# How a nanobody meets a Listeria chagasin domain

The starting design is a 118-residue nanobody that rests all three CDR loops, and some framework, against a proteinase inhibitor I42 chagasin domain-containing protein from Listeria. All structures and outcomes here are model predictions, not experimental findings.

Target sequence: MSSKTVNNISVNPIKDNFFLQTDQGVTISFSNREKFNIDPKLRVEKYNSNTKKWVPVKGLIDDESGLIAGGNEKTTYYFKYWFSGIGTYRIYFEFWNSSTRKKASSLTTSTFFIK

Starting nanobody: EVQLVESGGGLVQAGGSLRLSCAASGSFTLGSPLRWYRQAPGKQRELVASISDDDDTNYVDSVKGRFTISRDNAENTLYLQMNSLKPEDTAVYYCWDKGGGRPGSGYWGQGTQVTVSS

Computed backbone of the complex, before any changes:
């Protein structure tokens, strides 16, 4: 339930459990309270319970689209393109300033589950 | 996979109104934000308005109170109601579907011209 916020940007999965049968993907709620637009990059990480380590599903990927300054937006990251099945996940985000093209901040979401 | 076609542009006098439409070839990407962008001659394409799947809307300051983004899921159509138009609103307007299913992808329409005369 706790919101993850660094500086003026917050990122939250909308729920703890997402279901392959009823959901299309993981829906993330963004809030950008900065005075500049941001471009997110993300790395989905899956927990390997055998090794007790977080393993990238894919490397860091540019989400292509930005979040408007002062805006709120929800985005669904489809299971079939972003995740590798049932498991325990988190997402590492980097937020890049669209104007300066420099990294403004980064954060990792709370843990969520695909069931 | 989604094809987007904008319509409703044209020539209008300052103070006038236009309603832009964006028809999707099937349905918009589920769970994706939808947006309108515009590009004036010699300028970079800029975000104008966005609408989330749960109907949260965002607008750039220059259009707040004048423009309204909306959608009709039964008609697979995104709208931009533009009121109190100014010459500064002259641009090609583009519909955009984030395509939240694929990494780094999004779907653009071909654009519709809006010209606001003084």
């Amino acid at each position: 339930m706790s919101s993850k916020t660094v500086n003026n940007i917050s990122v939250n999965p909308i729920k703890d459990n997402f279901f392959l049968q009823t959901d299309q993907g993981v829906t993330i709620s963004f809030s950008n309270r900065e005075k500049f637009n941001i471009d997110p990059k993300l790395r989905v990480e899956k927990y390997n319970s055998n090794t007790k380590k977080w393993v990238p599903v894919k490397g860091l990927i540019d989400d292509e689209s930005g979040l408007i300054a002062g805006g709120n937006e929800k985005t669904t990251y489809y299971f079939k393109y972003w995740f590798s099945g049932i498991g325990t996940y988190r997402i590492y985000f980097e937020f890049w300033n669209s104007s300066t093209r420099k990294k403004a901040s980064s954060l990792t979401t709370s843990t969520f589950f695909i069931k | 996979e989604v094809q987007l076609v904008e319509s409703g542009g044209g020539l209008v006098q300052a103070g006038g109104s236009l309603r832009l439409s964006c028809a999707a070839s099937g349905s918009f990407t589920l769970g994706s934000p939808l947006r309108w962008y515009r590009q004036a001659p010699g300028k970079q394409r800029e975000l104008v308005a966005s609408i989330s799947d749960d109907d949260d809307t965002n607008y750039v300051d220059s259009v707040k109170g004048r423009f309204t983004i909306s959608r009709d899921n039964a008609e697979n159509t995104l709208y931009l109601q533009m009121n109190s138009l100014k010459p500064e609103d002259t641009a090609v307007y583009y519909c955009w579907d984030k395509g939240g299913g694929r990494p780094g992808s999004g779907y653009w329409g071909q654009g519709t011209q809006v010209t606001v005369s003084s």

Numbering runs sequentially along each chain, with no antibody scheme. In CDR1, Arg35 forms a salt bridge with target Glu73, while the backbones of Leu30 and Gly31 hydrogen-bond to target Tyr78 and Thr76. Asn58 of CDR2 joins framework Leu47 and Val60 around target Ile68. CDR3 reaches the target's Asp63–Ser65 stretch and its helical aromatic pair, Tyr81 and Trp82.

## The Glu73 strand and the aromatic helix

Binding after Pro33→Gln is predicted to be weaker. This CDR1 proline rests against target Glu73, and with glutamine the nanobody cannot be reliably placed, so no new contacts explain the loss.

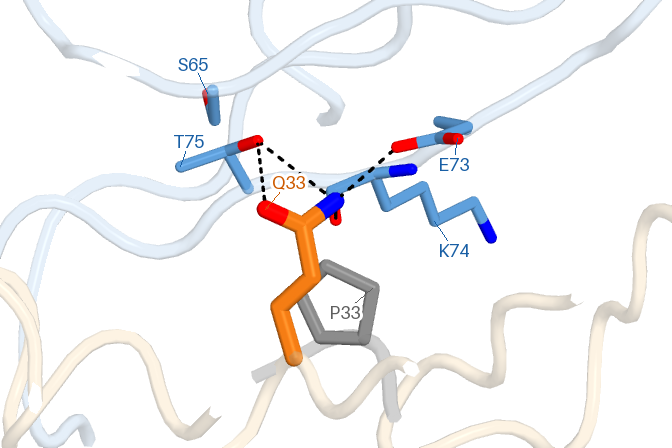
Pro33→Gln near target Ser65, Glu73, Lys74 and Thr75, with the old side chain gray, the new one orange and target residues blue. Each close-up shows one of several predicted models, with close polar atoms joined by dashes; some don't hold up in repeat predictions, and the text doesn't count them.

The mutant Asn58→Leu + Tyr59→Asn + Gly101→Gln + Pro103→Leu shows a large loss in predicted affinity. In CDR2, Asn58 hydrogen-bonds to the backbone of target Asn72, which a leucine side chain cannot do. In CDR3, Pro103 sits against target Ile61 and Trp82. The other two make only glancing contact. The new pose is uncertain, and no single substitution can be blamed.

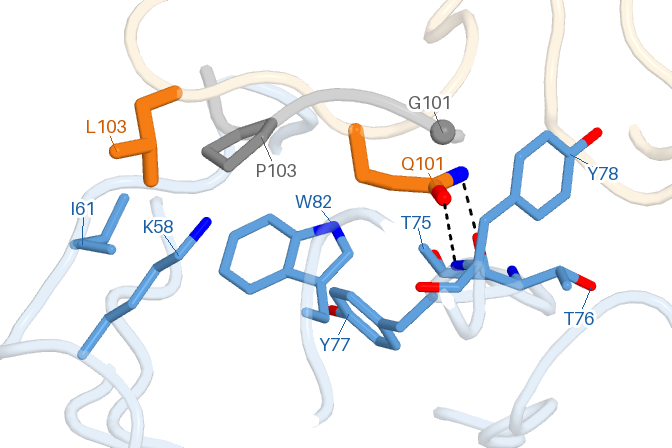
Gly101→Gln and Pro103→Leu near target Ile61, Tyr78 and Trp82.

With Asn58→Tyr + Tyr59→Phe + Pro103→Ile + Ser105→Pro, much of the computed affinity is lost. Tyr59 and Ser105 only graze target Ile68 and Glu64, respectively, so suspicion again falls on replacing the well-seated Asn58 and Pro103. No dependable pose emerges to test that idea.

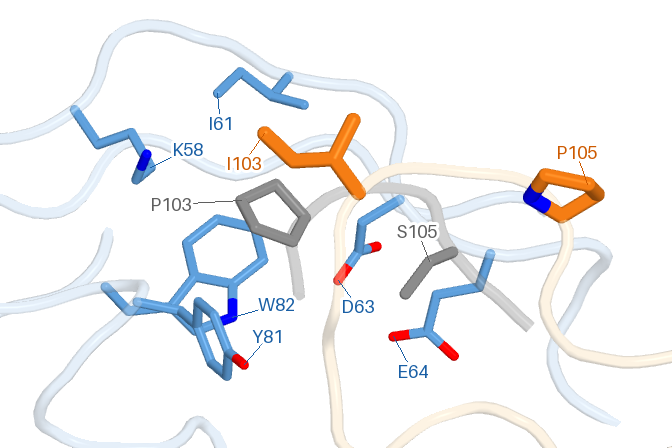
Pro103→Ile and Ser105→Pro near target Ile61, Glu64 and Trp82.

For Thr29→Ile + Gly101→Phe + Arg102→Tyr + Pro103→Tyr, the prediction is far worse. Thr29 of CDR1 skims target Tyr78, while the three CDR3 residues lie along the target's aromatic helix. Three consecutive rings may crowd that surface or reshape the loop, though the mutant's placement is unresolved.

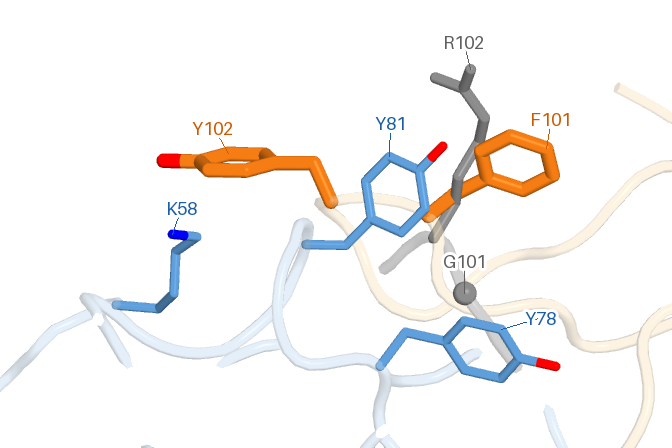
Gly101→Phe and Arg102→Tyr near target Lys58, Tyr78 and Tyr81.

When Arg102→Tyr is introduced alone, modelled binding is essentially unchanged. Either side chain leans on target Tyr81, and binder Gly104 gains a backbone hydrogen bond to target Glu64 without evident benefit. The starting design remains the best so far.

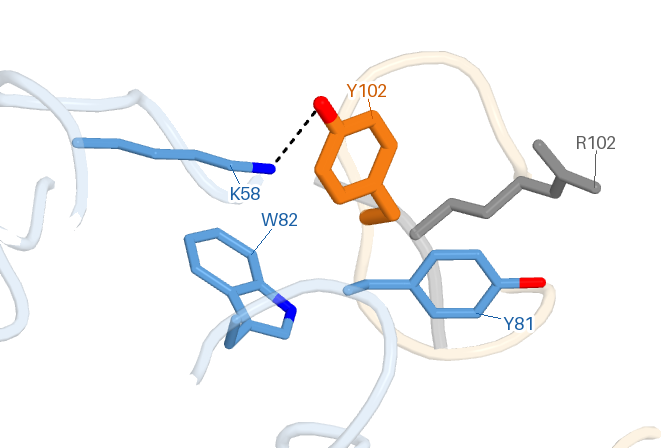
Arg102→Tyr near target Lys58, Tyr81 and Trp82.

Binding after Ser52→Arg is expected to be weaker. This small CDR2 serine hydrogen-bonds to the backbone of target Lys74. A long, positive arginine plausibly fits poorly beside that lysine, but there is no trustworthy pose to inspect.

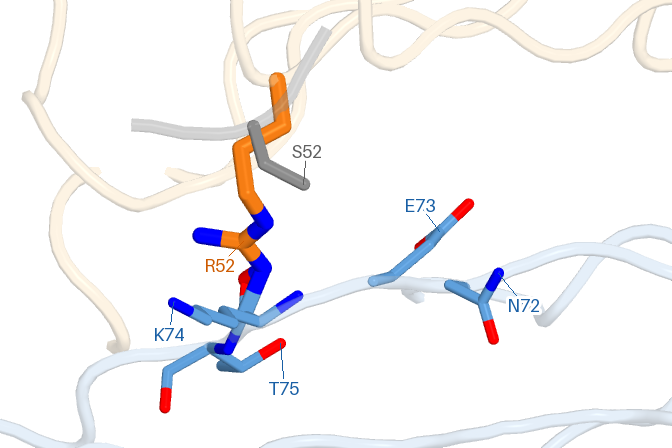
Ser52→Arg beside the target strand from Asn72 to Thr75.

## From the Asp63 stretch to Tyr78

The mutant Pro33→Gln + Lys98→Arg + Gly100→Ser + Arg102→Ala shows a gain in predicted affinity and becomes the best design so far. Gln33 trades proline's contact with target Glu73 for a hydrogen bond to target Thr75. In CDR3, Arg98 keeps lysine's salt bridge to target Asp63 but bonds to the target backbone at Thr76 instead of Asp63. Ser100 engages target Tyr81 and Trp82, where glycine made little contact, while Ala102 gives up arginine's hold on that tyrosine.

The backbone bonds from binder Leu30 and Gly31 disappear, suggesting the nanobody resettles. Credit belongs to the whole set, which includes a substitution that was harmful alone.

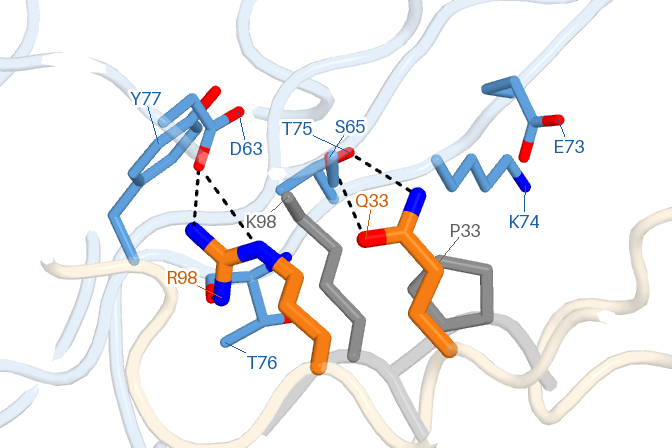
Lys98→Arg and Pro33→Gln near target Asp63, Glu73, Thr75 and Thr76.

As a result of Trp96→Arg, this new design loses much of its computed affinity. The CDR3 tryptophan lies against target Glu64 and Ser65. Arginine might seem a good partner for an acidic stretch, yet it yields no settled pose, suggesting that the broad ring matters more than charge.

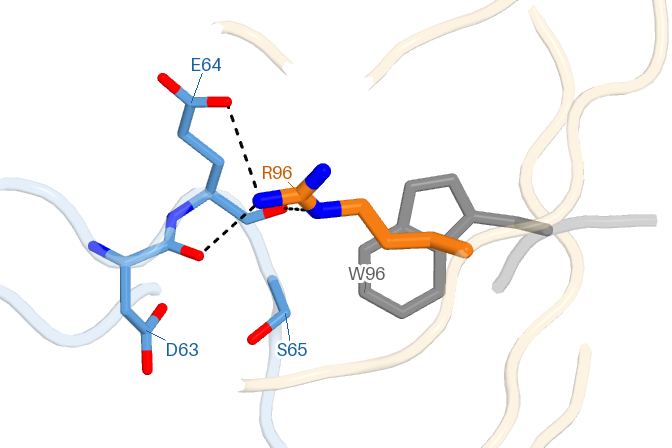
Trp96→Arg near target Asp63, Glu64 and Ser65.

For Ser32→Thr + Ser50→Lys + Asp56→Ala + Arg98→Leu, the computed verdict is far worse. Ser32 and Asp56 are peripheral, but Ser50 of CDR2 hydrogen-bonds to target Glu73, and leucine cannot reproduce Arg98's polar contacts with target Asp63 and Thr76. Either loss could matter, and the mutant cannot be placed with any assurance.

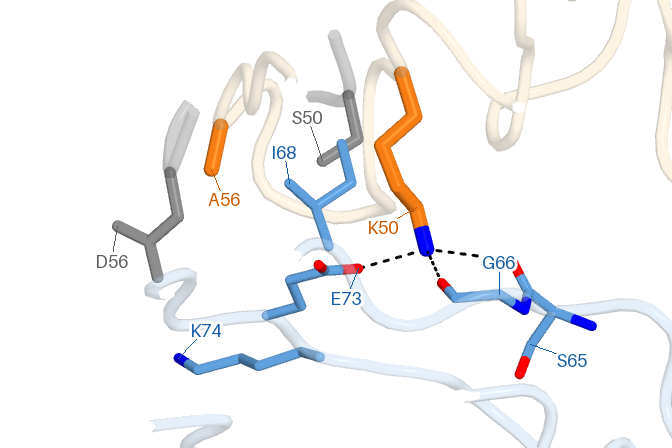
Ser50→Lys and Asp56→Ala near target Ile68, Glu73 and Lys74.

When Gly99→Arg enters the best design so far, predicted binding stays about the same. The CDR3 glycine brushes target Tyr78, and arginine finds no lasting partner, perhaps because it faces solvent. It is not kept.

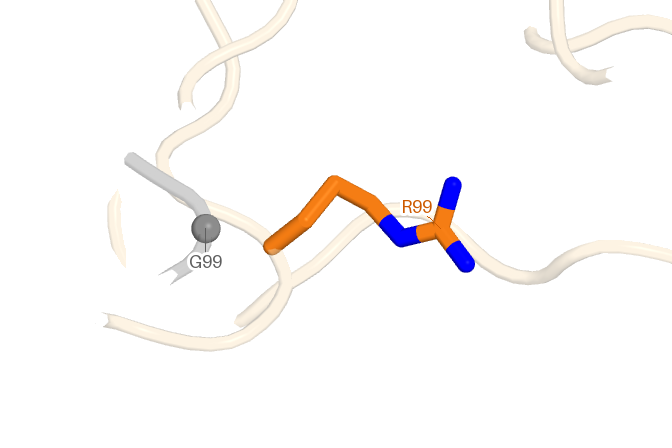
Gly99→Arg, with no target residue close enough to draw.

Binding after Ser32→Asp is predicted to be stronger, and this CDR1 substitution is carried forward. Serine only skims target Tyr78, and aspartate has no consistent contact, so the local picture does not explain the gain. Elsewhere, framework Gln44 reaches target Ser99 and Arg101, while binder Arg98 loses its salt bridge to target Asp63.

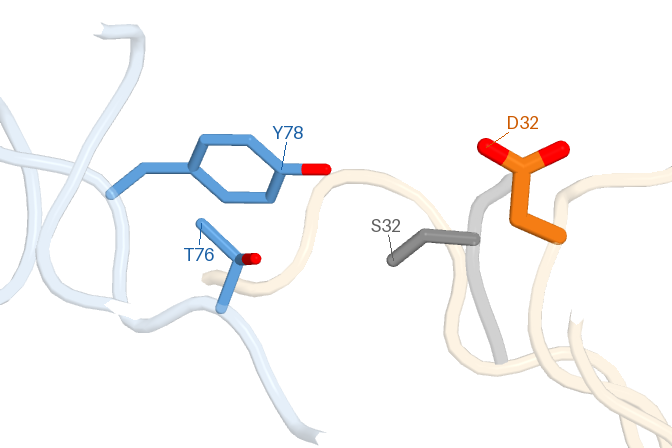
Ser32→Asp near target Thr76 and Tyr78.

The Ser52→Tyr mutant shows a large loss in modelled affinity. In the best design so far, Ser52 hydrogen-bonds to target Glu73, whereas tyrosine leaves the pose undetermined. Together with the arginine result, this suggests limited room beside the strand.

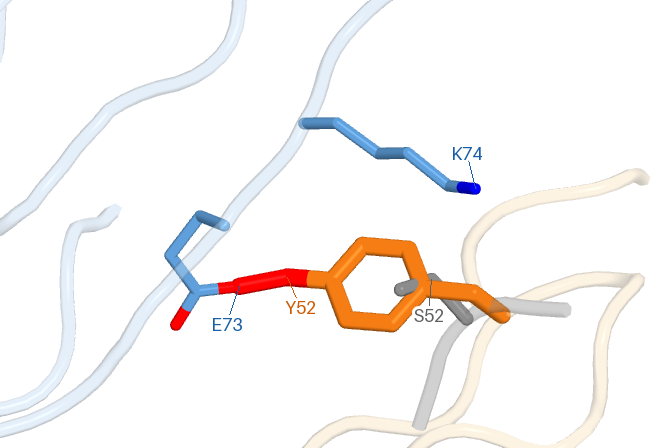
Ser52→Tyr near target Glu73 and Lys74.

As a result of Arg98→Lys, predicted affinity falls sharply. Restoring lysine preserves the charge but loses the bond to the backbone of target Thr76, leaving only light contact. Binder Gln33 also lets go of target Thr75. Arginine's longer reach and branched hydrogen-bonding tip appear important in this setting.

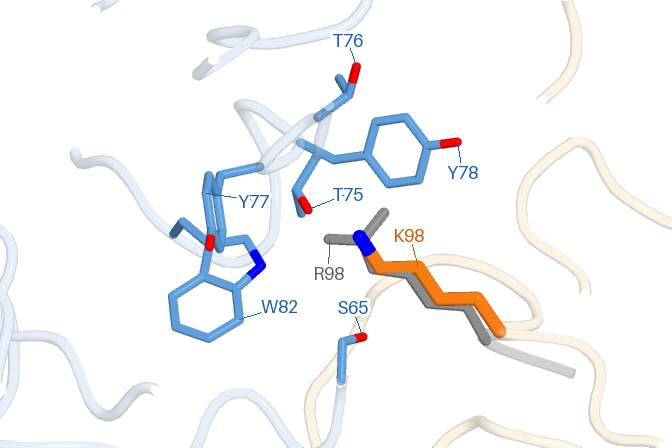
Arg98→Lys near target Ser65, Thr75 and Thr76.

## Around Tyr81 and Trp82

For Ser50→Ala + Ser52→Asn + Pro103→Ser + Gly104→Asp, the prediction is far worse. CDR2 changes little: position 50 remains marginal, and Asn52 keeps the bond to target Glu73. In CDR3, Asp104 only grazes target Tyr81, Ser103 abandons target Ile61 and Trp82, and Gly101 loses its backbone bond to that tryptophan. Losing proline's nonpolar contact is a plausible cause, though it is not isolated.

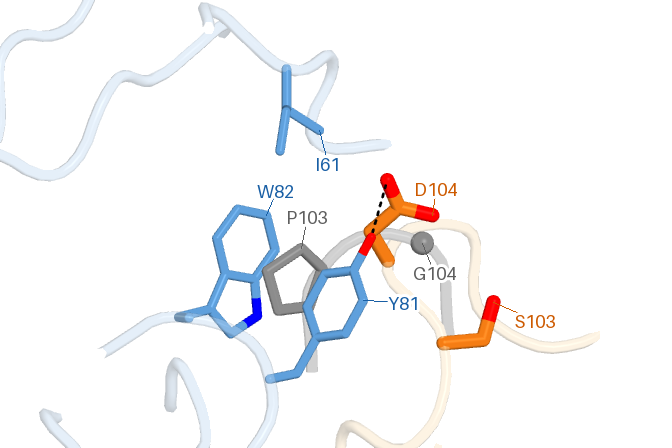
Pro103→Ser and Gly104→Asp near target Ile61, Tyr81 and Trp82, with the old binder laid onto the new pose.

When Ala102→Val is introduced, computed binding is greatly weakened. Both residues rest on target Tyr81, which alanine has reached by this stage, but binder Ser100 loses its contact with that ring. The branched valine may nudge the loop out of position.

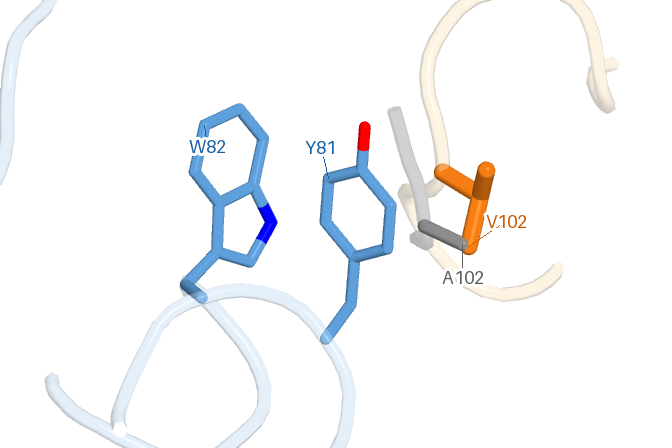
Ala102→Val near target Tyr81 and Trp82.

Binding after Ser50→Gly + Tyr59→Trp + Ser100→Arg + Gly101→Ile is predicted to be much weaker. The CDR2 positions stay in slight contact with target Ile68. Position 100 shifts from target Tyr81 to Tyr78, and Ile101 lacks glycine's backbone bond to target Trp82. That points toward CDR3 without singling out one substitution.

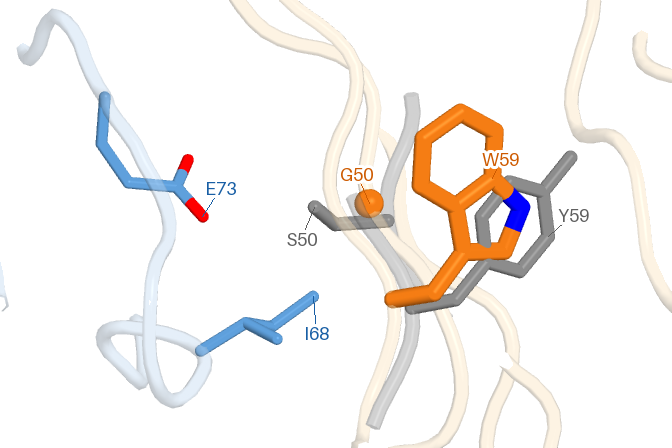
Tyr59→Trp and Ser50→Gly near target Ile68 and Glu73.

The Ser100→His mutant shows a loss in expected affinity. Histidine sits against target Tyr81 as serine does, so that contact offers no explanation. Framework Gln44 detaches from target Ser99 and Arg101, hinting that the larger residue shifts the nanobody.

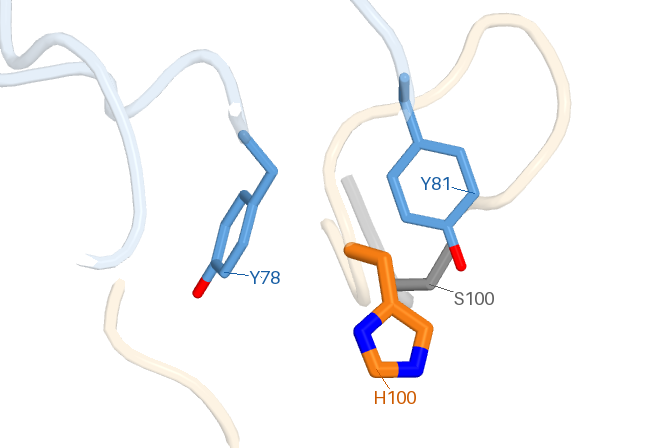
Ser100→His near target Tyr78 and Tyr81.

## Around Ser65 and Glu73

As a result of Arg35→Tyr, much of the modelled affinity is lost. Tyrosine still lies against target Ser65, but arginine's hydrogen bond to that residue's backbone is gone, as is its salt bridge to target Glu73. A neutral ring seems a poor replacement beside the carboxylate.

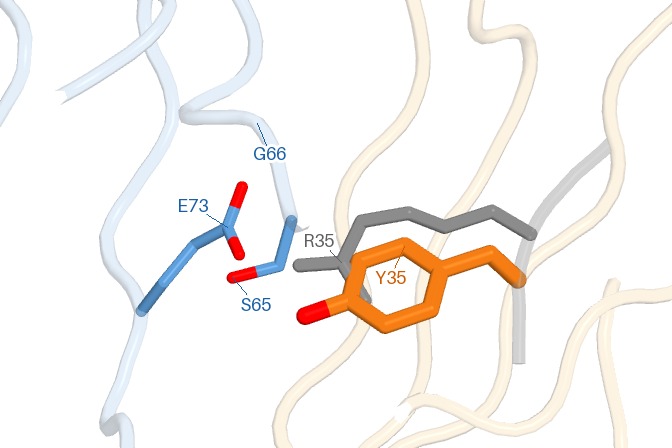
Arg35→Tyr near target Ser65, Gly66 and Glu73.

For Ser52→Asn on its own, the prediction is far better, and the substitution is kept. Asparagine gives up serine's hydrogen bond to target Glu73 and only brushes that residue and target Lys74. The gains appear in CDR1, where Asp32 now hydrogen-bonds to target Tyr78 and Gln33 to target Ser65. The benefit may therefore be indirect, and its companions apparently masked it in the earlier combination.

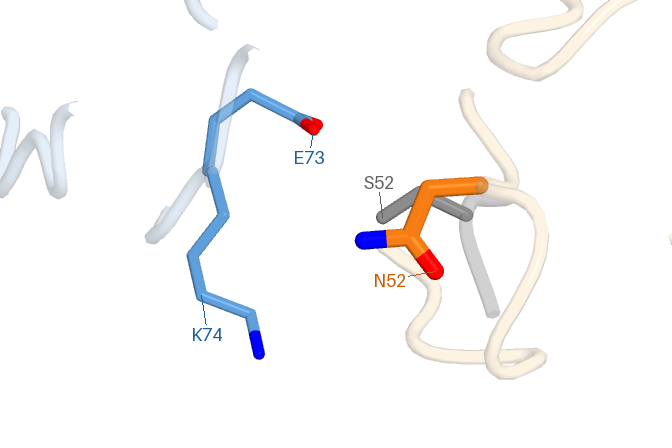
Ser52→Asn near target Glu73 and Lys74.

## The whole interface

The overall best design carries Ser32→Asp + Pro33→Gln + Ser52→Asn + Lys98→Arg + Gly100→Ser + Arg102→Ala. It is predicted to bind far better than the start, with a confidently modelled interface.

Final nanobody: EVQLVESGGGLVQAGGSLRLSCAASGSFTLGDQLRWYRQAPGKQRELVASINDDDDTNYVDSVKGRFTISRDNAENTLYLQMNSLKPEDTAVYYCWDRGSGAPGSGYWGQGTQVTVSS

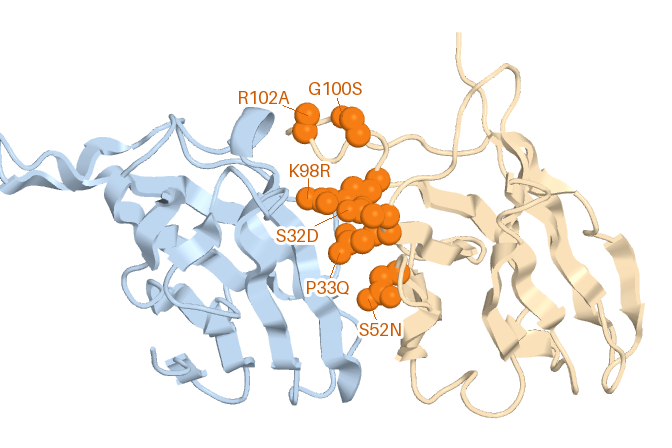
The final complex, with the target pale blue, the binder pale orange and side chains that differ from the start as orange spheres.

Along the target's Glu73–Tyr78 strand and neighboring Ser65, the predictions favor polar partners. Binder Arg35 pairs with the glutamate, Gln33 links strand and loop, Asp32 bonds to the tyrosine, and Arg98 reaches the strand's backbone. Glutamine at 33 is favored only in combination, and binder position 52 does best with asparagine.

Around that center, the favored design keeps Trp96 against target Glu64 and Ser65, Leu47 and Asn58 against target Ile68, and Pro103 against target Ile61 and Trp82. Beside the target's aromatic helix, the predictions favor a compact loop of Ser100, Gly101 and Ala102, although tyrosine could replace arginine at 102 in the starting loop.

They disfavor bulky residues at binder position 52, histidine at 100, valine at 102, and the tested replacements of Arg35, Trp96 and Arg98, including the seemingly conservative lysine at 98. Nor do they reward a salt bridge to target Asp63 for its own sake: it returns in several mutants predicted to bind more weakly, and the best design does without it.